An arginine on a helix, flanked by a histidine and a patch of hydrophobic side chains, marks this site on a bacterial RidA family protein. Several acidic residues lie in the surrounding loops. The binder is an antibody Fv.

Target sequence: MAKRKSIHIEGMEHGAPIPNGVVVGNMIFSSAISGKDVKTGVLSDDPVEQAQAMFHNLRLFMEKAGGTPDNIAHMKVYLKDEKYRDAVNKLWLEMFPDEHDRPARHALKVELRGKVLFQIEVVAVL

Starting Fv sequence: VH: QVQLQESGPGLVKPSQTLSLTCSFSGFSLTSRVDAVGWIRQPSGKGLEWLAHIEGSSITRYNPSLKSRLTISKDTSKNQVSLKITSVTAADTAVYFCAHASIFTDYLKYWGQGTLVTVSS VL: DIQMTQSTSSLSASVGDRVTITCRASQSVRNKGNWYQQKPGKAVKLLIYYAKKLESGVPSRFSGSGSGTDYTLTISSLQQEDFATYFCQQTGRGPYTFGQGTKLEIK

Structures and outcomes alike come from a computed assessment of the interface, and none is measured. Numbering runs sequentially along each chain. Binder residues are labelled heavy or light, and all others belong to the target. Each design is compared with the template, the best sequence so far, which is initially the starting Fv.

Design 1 combines heavy R32L with light K32R and is predicted to boost binding greatly. In CDR-H1, heavy Arg32 forms a salt bridge with target Asp37 and rests against Ala53. Leucine gives up the bridge but lies against both Ala53 and His56, a helical surface that may suit a compact nonpolar group. In CDR-L1, light Arg32 keeps the lysine's salt bridge to target Asp70. Neither change can be credited separately, and both enter the template.

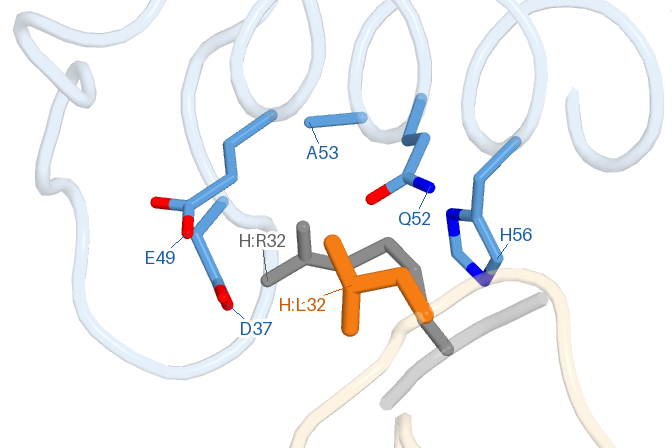
Heavy R32L is shown with target Asp37, Ala53 and His56, with the old side chain in gray, the new one in orange and target residues in blue. Throughout, dashed lines are the polar contacts of just the one model drawn; a bond that most other predictions lack is treated as absent in the text.

Design 2, with heavy F103L in CDR-H3, is expected to be a stronger binder. Leucine occupies the same patch as phenylalanine, formed by target Phe55, Leu91, Glu94 and Met95. New hydrogen bonds join heavy Glu54 to target His56, heavy Ser101 to Glu94, and the heavy Ile102 backbone to Arg59. Salt bridges from heavy Glu54 to Arg59 and from light Arg30 to Asp70 disappear. The smaller hydrophobic residue may let the loop settle more closely, and it is carried forward.

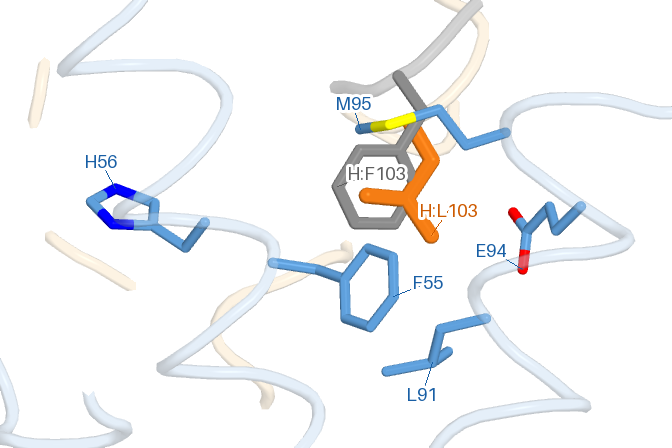
Heavy F103L is shown among target Phe55, Leu91, Glu94 and Met95.

In design 3, the neighbouring change heavy I102M is predicted to diminish binding. Isoleucine lies against target His56 and Arg59, whereas methionine retains only the backbone hydrogen bond to Arg59. Heavy Ser56 also loses its packing against His56. A branched side chain seems to fit here better than a long, flexible one, so isoleucine stays.

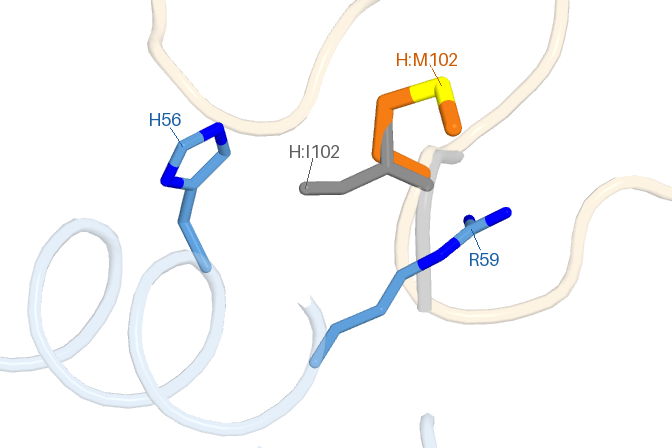
Heavy I102M is shown beside target His56 and Arg59.

Design 4 pairs heavy T104S with light R30N, and the pair is predicted to be tolerated, without gain. In CDR-H3, serine loses most of threonine's contact with target Glu94. In CDR-L1, asparagine still meets target Asp70 but lacks arginine's hydrogen bond to its backbone. The hydrogen bond from heavy Ser57 to target Lys39 also goes. These contacts appear dispensable, and the template is unchanged.

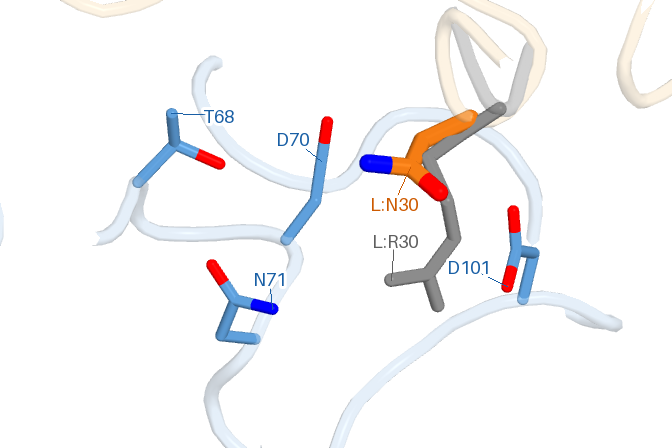
Light R30N is shown near target Thr68, Asp70, Asn71 and Asp101.

Heavy L103D and light K53L, in design 5, are predicted to be severely damaging. In the template, heavy Leu103 sits in the hydrophobic patch, while light Lys53 of CDR-L2 only grazes target Pro97. The variant cannot be placed reliably on the target, so its contacts are unknown. Burying a carboxylate among nonpolar residues and beside Glu94 is a plausible cause, though not an isolated one. Neither change is kept.

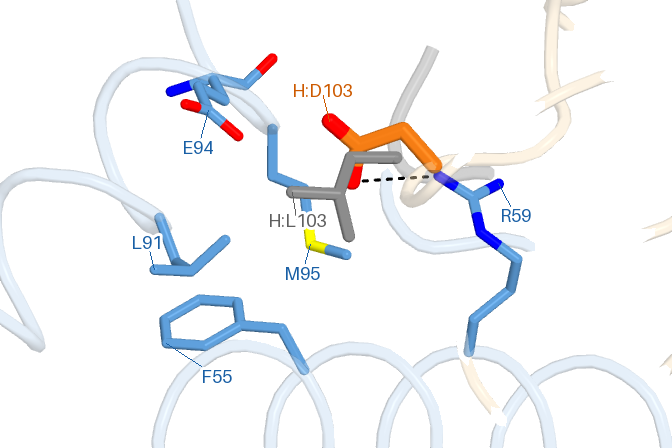
Heavy L103D is shown with target Phe55, Leu91, Glu94 and Met95.

With heavy I58A and light R32W, design 6 is expected to be a much weaker binder. Heavy Ile58 in CDR-H2 has only marginal contact with target His56, and alanine has no stable contact. Tryptophan hydrogen bonds to target Asp70 and lies against it and Pro97, but forfeits arginine's salt bridge to Asp70 and hydrogen bond to the Met95 backbone. Light Arg30 picks up a bridge to Asp70, yet heavy Ser56, Ser57 and Ile102 all lose contacts. The bulky ring may shift the whole Fv. Both changes are dropped.

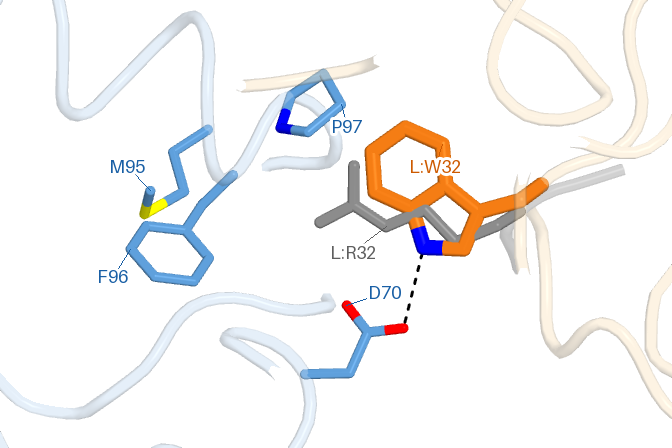
Light R32W is shown with target Asp70, Met95, Phe96 and Pro97.

Design 7 introduces light N31R in CDR-L1, which leaves predicted binding about the same. Asparagine's hydrogen bond to target Asp101 gives way to packing on that residue and salt bridges with both Asp98 and Asp101, while heavy Ser57 loses its bond to Lys39. Such charge pairs may only just repay the cost of shedding water. The template keeps asparagine.

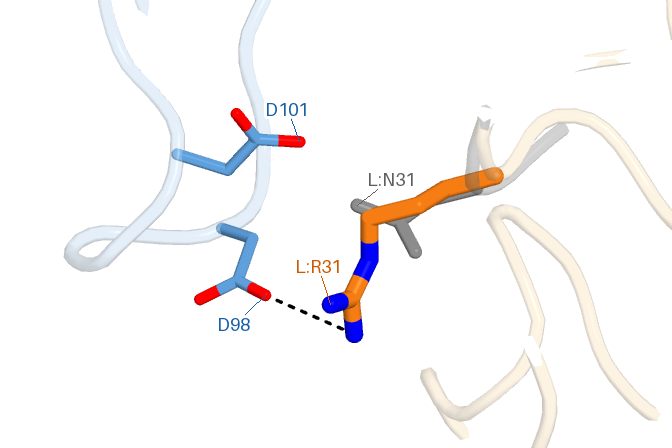
Light N31R is shown beside target Asp98 and Asp101.

In design 8, heavy S57Y and heavy I102Q are predicted to diminish binding sharply. Tyrosine in CDR-H2 leans on target Lys39 in place of serine's hydrogen bond. Glutamine keeps the His56 contact and the backbone bond to Arg59 but no longer packs against that arginine. Heavy Ser56, heavy Thr104 and light Tyr50 also lose packing, although light Arg93 gains a bond to the target Gly66 backbone. As with methionine, losing isoleucine's shape may be costly, but the tyrosine could contribute. Neither is retained.

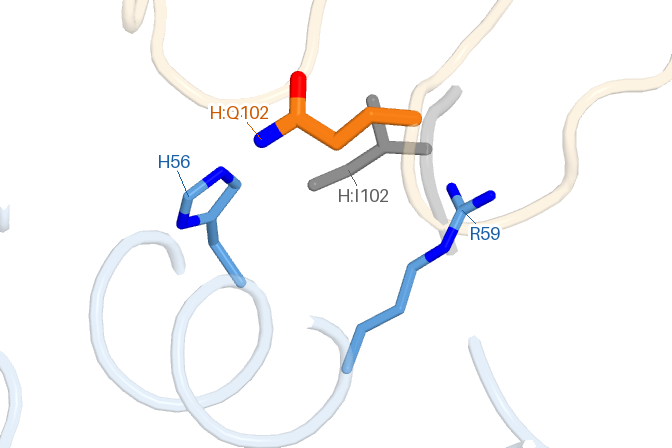
Heavy I102Q is shown with target His56 and Arg59.

Light K53I and light R93N make up design 9 and are predicted to be neutral. Isoleucine turns a glancing contact with target Pro97 into a close one. In CDR-L3, arginine skims target Gly66, Gly67 and Thr68, and asparagine skims only Thr68. These positions seem peripheral, and the template stands.

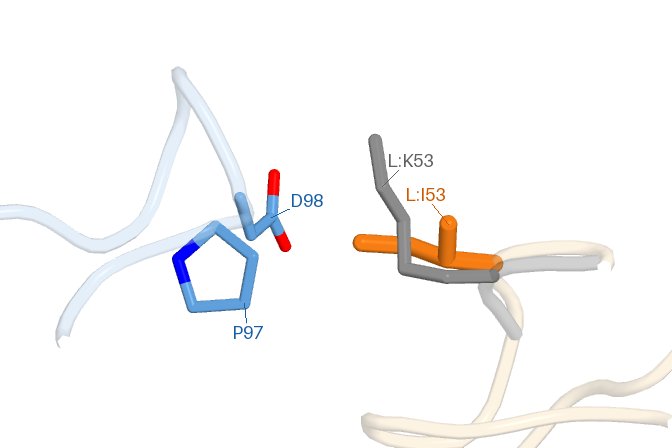
Light K53I is shown next to target Pro97 and Asp98.

Design 10, carrying heavy S31N and light Y96L, is expected to bind about as well as the template. Both serine and asparagine in CDR-H1 merely brush target Gln52. Leucine in CDR-L3 loses tyrosine's hydrogen bond to target Arg59, and the heavy Ser57 bond to Lys39 is again absent. Neither bond appears essential, and neither change is adopted.

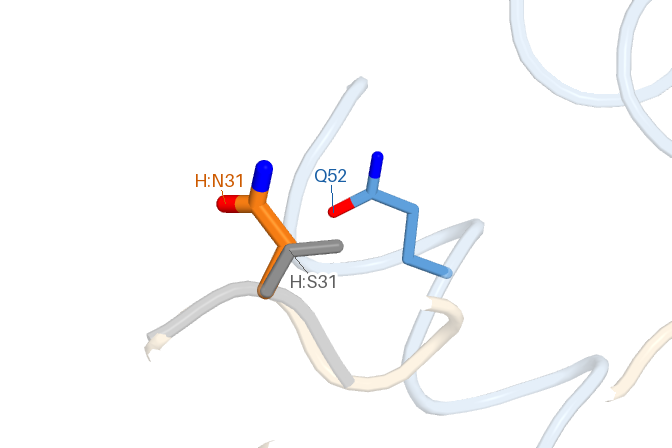
Heavy S31N is shown near target Gln52.

For design 11, heavy V33Q with heavy L103Y, a large loss of binding is predicted. The template's valine in CDR-H1 rests on target Gln52, and its leucine fills the hydrophobic patch. No dependable model of the new complex emerges. Since phenylalanine fits the patch, tyrosine's added hydroxyl may be hard to bury, but the glutamine could equally be responsible. Both are discarded.

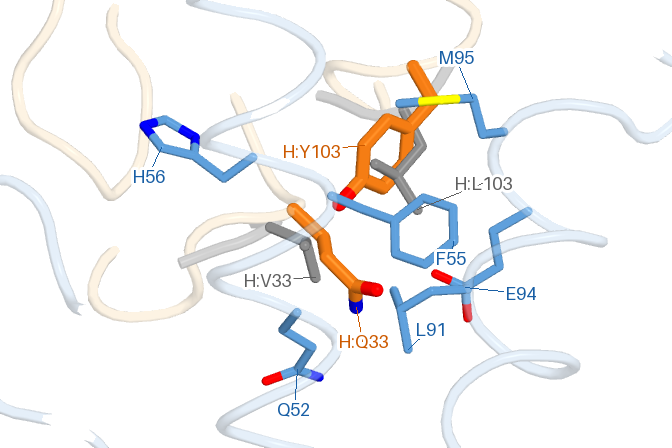
Heavy L103Y and heavy V33Q are shown with target Gln52, Phe55, Leu91 and Met95.

Heavy S56D, in CDR-H2 of design 12, is predicted to be damaging. Serine and aspartate both touch target His56 and hydrogen bond to it, so the contacts do not explain the result. Partial burial of a charge is one possibility. Serine remains.

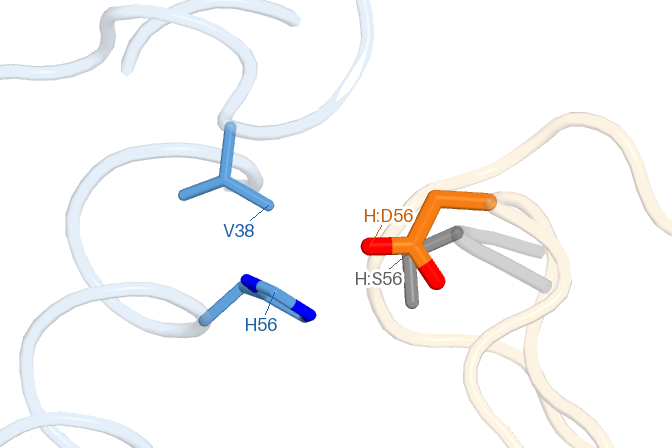
Heavy S56D is shown with target Val38 and His56.

Design 13 alters CDR-H3 with heavy S101R and heavy D105Q, which together are predicted to be tolerated. Arginine replaces serine's hydrogen bond to target Glu94 with packing and a salt bridge, while glutamine trades aspartate's bridge to Arg59 for packing. Heavy Ser57 loses its Lys39 bond and heavy Ile102 its packing against Arg59. Gains and losses may cancel, and the template is retained.

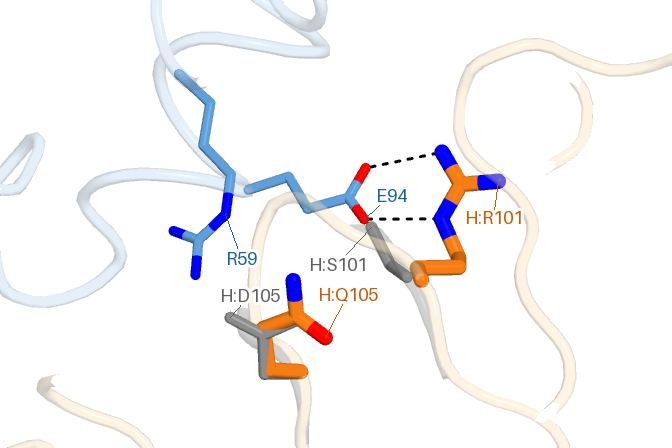
Heavy S101R and heavy D105Q are shown with target Arg59 and Glu94.

In design 14, heavy S57D and light R93N have no appreciable effect on predicted binding. Aspartate lies against target Lys39 and converts serine's hydrogen bond to a salt bridge, while asparagine loses arginine's faint contact with the target's Gly66 to Thr68 loop. An added charge pair again seems to offer little, and neither change is carried forward.

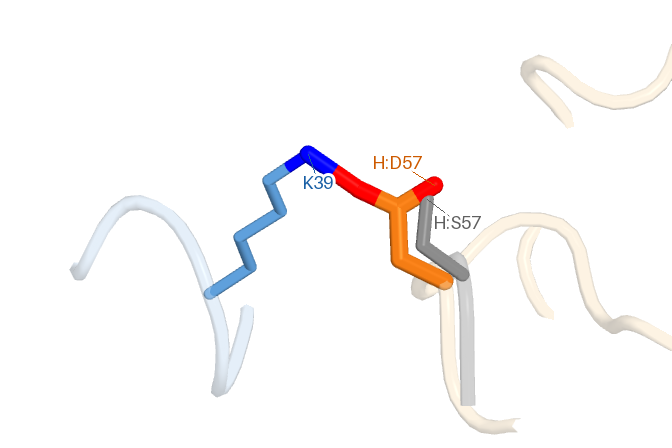
Heavy S57D is shown beside target Lys39.

Design 15 joins heavy D105Y to light G92L, a combination predicted to be advantageous. Tyrosine lies against target Arg59 instead of forming a salt bridge. In CDR-L3, glycine scarcely reaches target Thr68, whereas leucine covers Thr68 and Asp70. Hydrogen bonds from heavy Glu54 to His56 and from light Tyr96 to Arg59 are lost. The added packing probably outweighs these losses, although each change's share is unknown. Both enter the template.

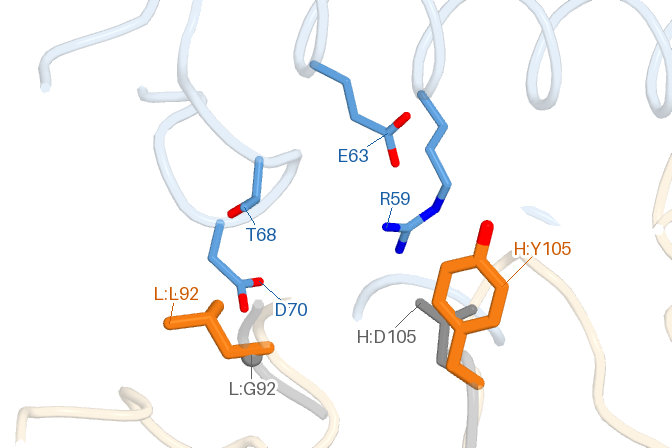
Heavy D105Y and light G92L are shown with target Arg59, Glu63, Thr68 and Asp70.

Design 15 is the best overall. It carries heavy R32L, F103L and D105Y with light K32R and G92L, has a confidently modelled interface, and is expected to be a far stronger binder than the starting Fv.

Final Fv sequence: VH: QVQLQESGPGLVKPSQTLSLTCSFSGFSLTSLVDAVGWIRQPSGKGLEWLAHIEGSSITRYNPSLKSRLTISKDTSKNQVSLKITSVTAADTAVYFCAHASILTYYLKYWGQGTLVTVSS VL: DIQMTQSTSSLSASVGDRVTITCRASQSVRNRGNWYQQKPGKAVKLLIYYAKKLESGVPSRFSGSGSGTDYTLTISSLQQEDFATYFCQQTLRGPYTFGQGTKLEIK

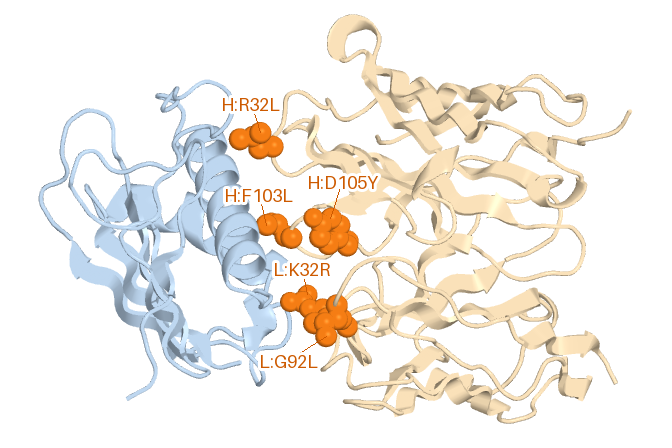
The final complex is shown with the target in pale blue, the binder in pale orange and side chains that differ from the start as orange spheres.

The predictions favor an interface built on branched hydrophobic residues in CDR-H3: heavy Leu103 in the patch around target Phe55, Leu91 and Met95, and heavy Ile102 across His56 and Arg59. They also prefer small, neutral heavy Ser56 at target His56. Paired changes support, less directly, heavy Leu32 at Ala53 and His56, heavy Tyr105 at Arg59, light Leu92 at Thr68 and Asp70, and positively charged light Arg32 at Asp70.

The predictions argue against methionine at heavy 102 and aspartate at heavy 56. From paired changes, they also caution against polar groups at heavy 102 or 103 and tryptophan at light 32. Extra salt bridges to target Lys39, Glu94, Asp98 or Asp101 bring no evident predicted gain, so close nonpolar fit is favored over added charge.